Designing a minibinder for a bacterial carboxymuconolactone decarboxylase-like domain-containing protein

Target sequence: MLTYKIYNEETAPEYAKETLKGYTKKYGFIPNVMGVAAESQAALETYTNAVEVLGNSTLTPAEQQVLYLTVSYENECKYCVAAHTTVGKMFEVNDEVLNDLRNGKEVKDSKLNELIKFTRLVVKNRGRVNAEQVNAFIEAGYSKGNIFDVITVVATKTISNYINHIVETPVDNAFEANLWQGK

Starting binder: RRKKKSAKEKVKKLRKALKIAKNGDPETLKKLFKMAAKLLRFSDGDDFNEAFRLAIKLYLFIEKFQ

The two are predicted to dock like this:
Amino acid sequence: MLTYKIYNEETAPEYAKETLKGYTKKYGFIPNVMGVAAESQAALETYTNAVEVLGNSTLTPAEQQVLYLTVSYENECKYCVAAHTTVGKMFEVNDEVLNDLRNGKEVKDSKLNELIKFTRLVVKNRGRVNAEQVNAFIEAGYSKGNIFDVITVVATKTISNYINHIVETPVDNAFEANLWQGK
Amino acid sequence: RRKKKSAKEKVKKLRKALKIAKNGDPETLKKLFKMAAKLLRFSDGDDFNEAFRLAIKLYLFIEKFQ
Repeated sequence: MLTYKIYNEETAPEYAKETLKGYTKKYGFIPNVMGVAAESQAALETYTNAVEVLGNSTLTPAEQQVLYLTVSYENECKYCVAAHTTVGKMFEVNDEVLNDLRNGKEVKDSKLNELIKFTRLVVKNRGRVNAEQVNAFIEAGYSKGNIFDVITVVATKTISNYINHIVETPVDNAFEANLWQGK
Repeated sequence: RRKKKSAKEKVKKLRKALKIAKNGDPETLKKLFKMAAKLLRFSDGDDFNEAFRLAIKLYLFIEKFQ
């Protein structure tokens, strides 16, 4: 039986109230995964802060959504695939790209495809990539810093992806148009 | 900074347009959604948050009419 709460601004532990208020301000609601994550100060704050500081990356918001969706597909998180498909549309990720990602396919844009391929390698091989694979990523136009941005995204999405696996977090109404049944 | 002031004015216009168009046709709502999505690239702080909330609301309205 699931015993995990989905906290709100009133019911959350004191350490979580301000962070959850921030999600309400940003989204107009608290995404269910964040309401669940509020059980752990470390999980909630680490995820929230990581997404915020990734805003300083040279990866565009659209590229970041592509990464979030790519990692979530590889980790088989139905909640996060639905959420990042929806948010990807808001950041103008092409519908064809979103569909390719949801089906584990390569995308037509060659530079974006190199970002996706590198990220898949990092996830599948637990960070073990060779020099040729790194060089392909760099030659596509990404920086050394972007290598570590990918790692940061993988770590960040693992927090939410694994929470959702354990909790079976229900998908928010805002994301229901983009449900995903799995690989 | 100049993008931030322009974004604030565009967010205000989008909010007003949504109030008028909330029972409007799907094509008007889709145009407003594209405007909101574009503003996410050119805003920060409270203007970004409002543009994001407007984009989510518009997306849900559009899905209701389809």

All structures and binding outcomes here are computed, and none has been measured.

Following K to R at position 34, A to D at position 55 and L to H at position 60, how does the binder compare with the starting design? Prediction: it binds worse. Neither version settles into a reliable pose on the target, so contacts cannot explain the drop or single out an edit. The starting design remains the baseline, the best design so far, on which each candidate is built.

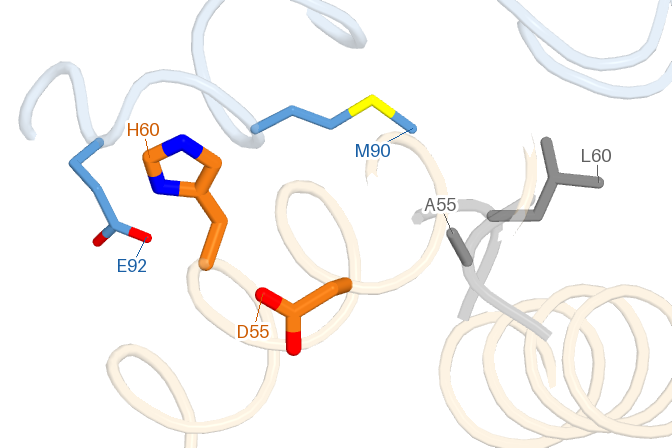
L to H at position 60 and A to D at position 55 with target M90 and E92, the old binder laid onto the new pose, showing old side chains in gray, new ones in orange and target residues in blue. Dashes in these pictures mark polar contacts in a single prediction; a bond that most other predictions lack is treated as absent in the text.

Is A to R at position 37 likely to strengthen binding? Prediction: yes, and by a lot. The binder now takes a well-defined pose, with R37, in its second helix, resting against the target's M90 and E92. Arginine's long stem suits methionine and its positive tip suits an acidic neighbor, which may help fix the binder in place. This candidate becomes the baseline.

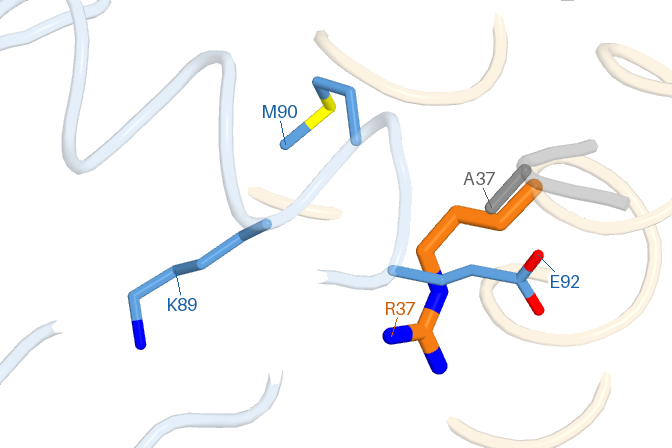
A to R at position 37, with target K89, M90 and E92.

Which direction does binding move with F to M at position 48? Prediction: downward. In the binder's third helix, F48 lies against the target's F91, whereas methionine finds no lasting contact. A flexible chain seems a poor substitute where one aromatic ring meets another. F48 stays.

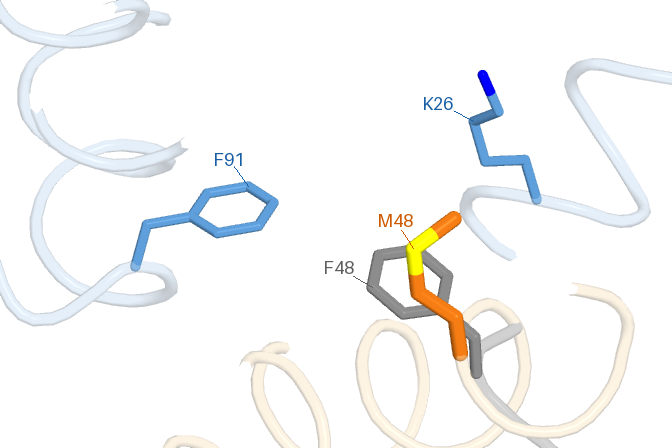
F to M at position 48, with target K26 and F91.

After Y to H at position 59, how does the binder compare with the baseline? Prediction: it binds far worse. Y59, in the third helix, fits against the target's T86, K89, M90 and A177 and forms a hydrogen bond with N178. Histidine keeps that bond and the contacts with K89 and M90, but loses T86 and A177. The smaller ring probably cannot span the site, and the edit is dropped.

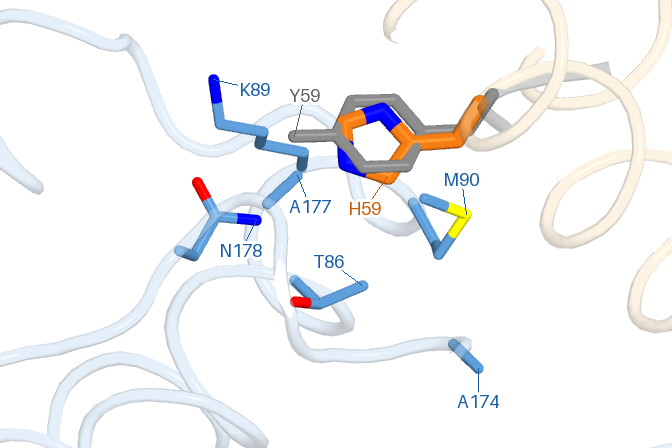
Y to H at position 59, with target T86, K89, M90, A174, A177 and N178.

Is N to R at position 49 likely to improve binding? Prediction: no, it probably weakens it greatly. N49, in the third helix, sits against the target's K25 and K26. With arginine there, the binder no longer has a dependable pose, plausibly because a long, positive side chain is crowded and repelled by the lysines. The baseline is unchanged.

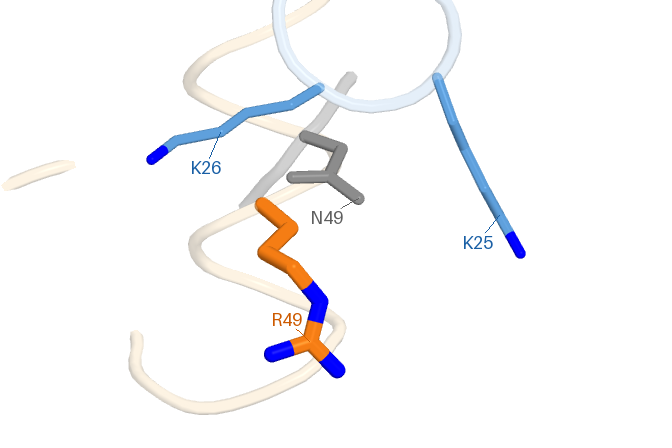
N to R at position 49, with target K25 and K26.

Which way does binding move with N to K at position 49? Prediction: sharply downward. Again the small, neutral asparagine beside the target's K25 and K26 gives way to a long, basic residue, and again the pose becomes uncertain. The shared result points to charge, length or both as the trouble. N49 stays.

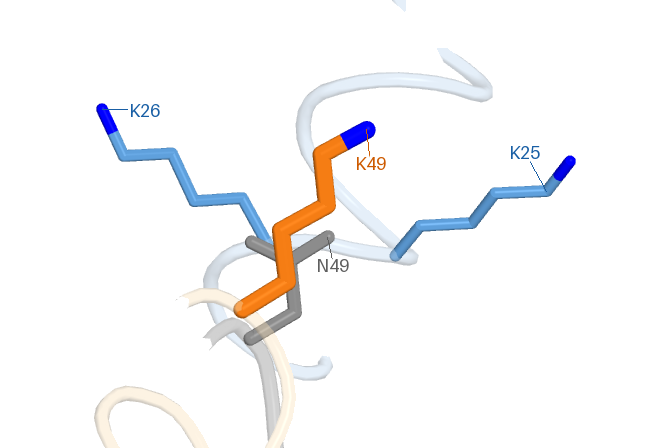
N to K at position 49, with target K25 and K26.

Following E to D at position 63, how does the binder measure up against the baseline? Prediction: it binds much worse. E63, near the end of the third helix, leans on the target's A177, which the shorter aspartate only grazes. The charge is the same, so lost reach may matter, as may aspartate's poorer fit in helices. The edit is discarded.

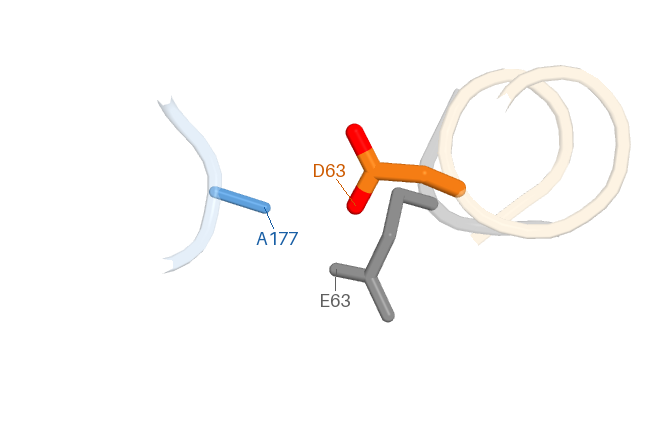
E to D at position 63, with target A177.

Are F to R at position 33, L to I at position 40 and A to V at position 55 likely to strengthen binding? Prediction: no, they probably weaken it severely. In the baseline, F33 and L40 of the second helix both contact the target's M90, L40 also meets F91, and A55 of the third helix just brushes M90. The candidate has no reliable pose. A new charge or branched side chains could disturb this oily patch, but the edits cannot be judged separately, and none is kept.

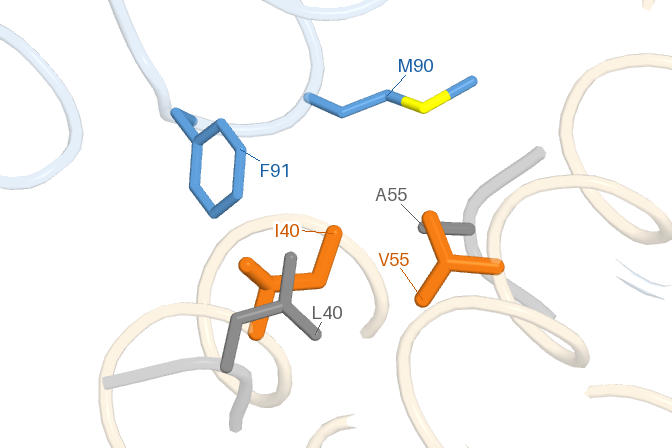
L to I at position 40 and A to V at position 55, with target M90 and F91.

Where does binding go with Y to D at position 59? Prediction: downward. Aspartate keeps the hydrogen bond to the target's N178 and makes a salt bridge with K89, but gives up tyrosine's packing. Elsewhere, the binder's F33, A55 and I56 gain contacts with the target's K89, M90 and A174, respectively, while its L40 loses F91 and its F52 loses K26 and F91. The salt bridge may explain why this costs less than histidine, but both results suggest that the site prefers a large ring. Y59 stays.

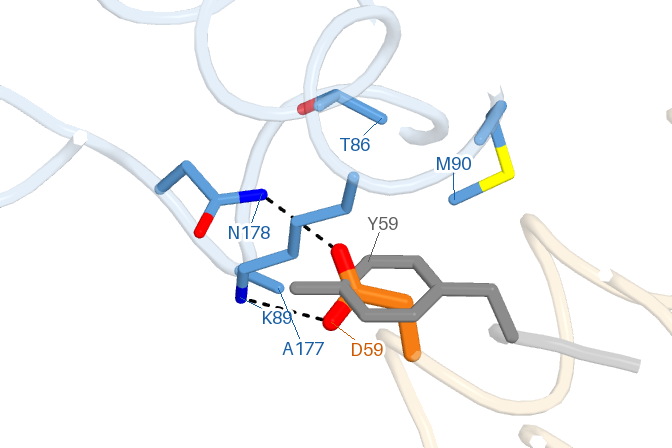
Y to D at position 59, with target T86, K89, M90, A177 and N178.

With F to M at position 52, how does the binder compare with the baseline? Prediction: it binds better. F52, in the third helix, touches the target's K26, Y27, V87, M90 and F91, while methionine keeps only Y27, M90 and F91. The contacts alone do not explain the gain, though a flexible chain may settle among these large side chains more easily than a rigid ring. This is the new baseline.

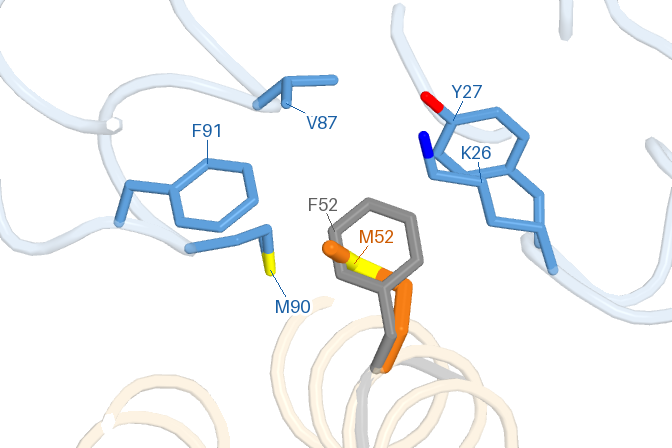
F to M at position 52, with target K26, Y27, V87, M90 and F91.

Are L to V at position 18, L to M at position 60 and E to Q at position 63 likely to tighten binding? Prediction: yes, likely. Position 18, in the first helix, has no lasting target contact either way. In the third helix, M60 keeps leucine's contact with the target's A174 and extends to N173, while Q63 preserves glutamate's length and its contact with A177. Methionine's added reach could help, but the gain belongs to the edits as a group, and all are carried forward.

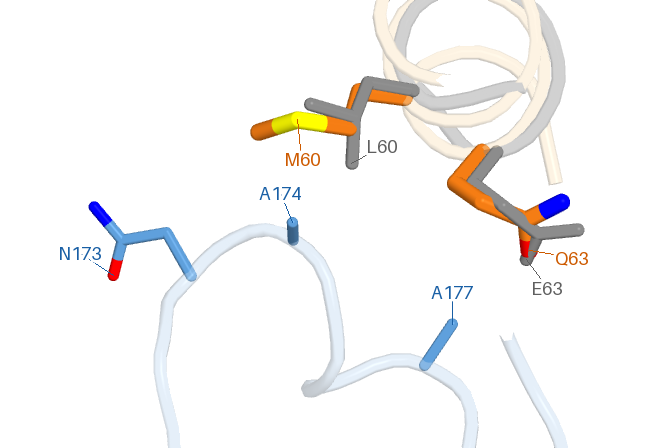
L to M at position 60 and E to Q at position 63, with target N173, A174 and A177.

Which direction does binding take with R to P at position 37? Prediction: steeply downward. Proline still touches the target's M90 and E92, and the binder's F33 and A55 gain contacts with K89 and M90, respectively, so the contacts do not account for the loss. Proline lacks arginine's charge and cannot donate a backbone hydrogen bond, so it may strain the second helix. R37 stays.

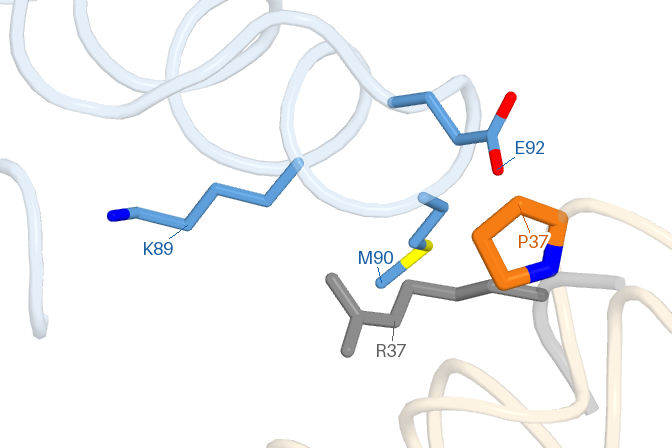
R to P at position 37, with target K89, M90 and E92.

Following N to D at position 49, how does the binder fare against the baseline? Prediction: it binds comparably. Aspartate keeps asparagine's contacts with the target's K25 and K26, and both it and the binder's D46 form salt bridges with K25. Such pairs may add little when water competes for the charges. The baseline keeps N49.

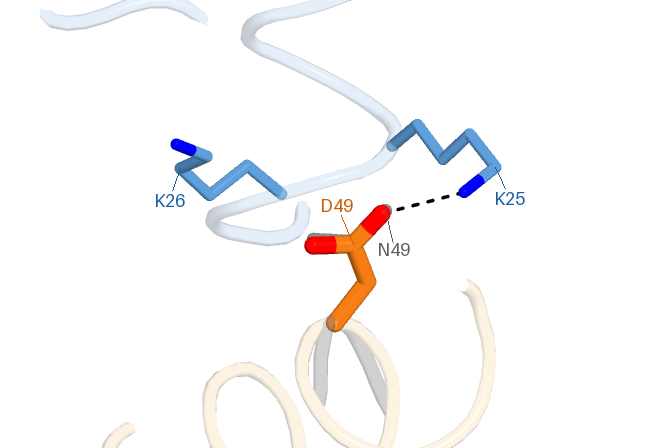
N to D at position 49, with target K25 and K26.

Are R to I at position 2, F to V at position 42 and N to D at position 49 likely to strengthen binding? Prediction: no, they are probably neutral. Positions 2 and 42, in the first and second helices, make no consistent target contact before or after. The binder's D49 and D46 again pair with the target's K25. The result matches the aspartate edit alone, suggesting that the other two together matter little. None is adopted.

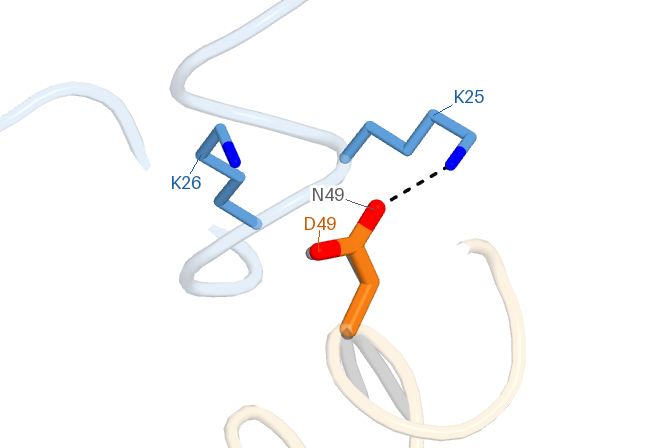
N to D at position 49, with target K25 and K26.

Which way does binding move with R to K at position 41? Prediction: nowhere; it stays about flat. Either residue forms a salt bridge from the second helix to the target's E92, so a long, positive side chain appears to be enough. R41 stays.

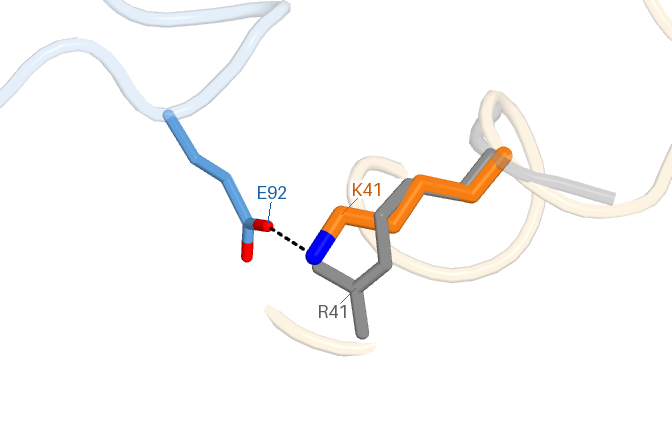
R to K at position 41, with target E92.

The best design overall carries L to V at position 18, A to R at position 37, F to M at position 52, L to M at position 60 and E to Q at position 63. It is predicted to bind far better than the starting design, with a well-defined interface.

Final binder: RRKKKSAKEKVKKLRKAVKIAKNGDPETLKKLFKMARKLLRFSDGDDFNEAMRLAIKLYMFIQKFQ

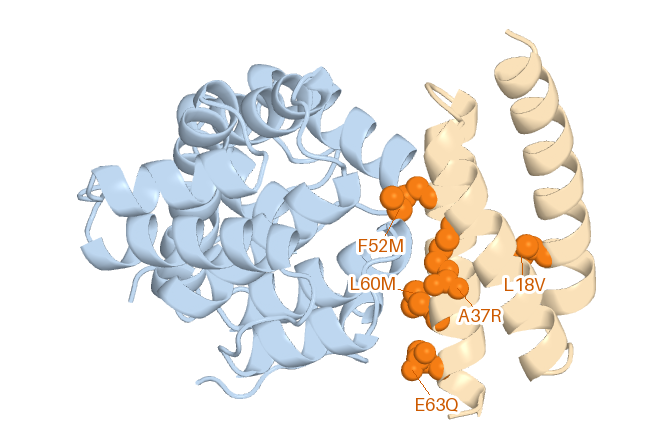
The final complex, with the target in pale blue, the binder in pale orange and side chains that differ from the start as orange spheres.

The predictions favor a binder whose second and third helices cover the target's M90 and F91 with hydrophobic side chains: F33, L40, an aromatic F48 and a flexible M52. Beside that patch, they favor arginine at position 37 and either arginine or lysine at 41, facing the target's E92. Position 59 does best with tyrosine, which combines broad packing with a hydrogen bond to the target's N178, and position 49 with a short neutral or acidic residue next to the target's K25 and K26.

The binder's M60 and Q63, favored as part of a group, reach the target's N173, A174 and A177. Its R53 hydrogen bonds to the backbone of the target's K25 and lies on Y27 and G28, and its I56 meets Y27 and F29, though neither was varied. The predictions argue against a long, basic residue at binder position 49, proline at 37, methionine at 48, and shorter side chains at 59 or 63.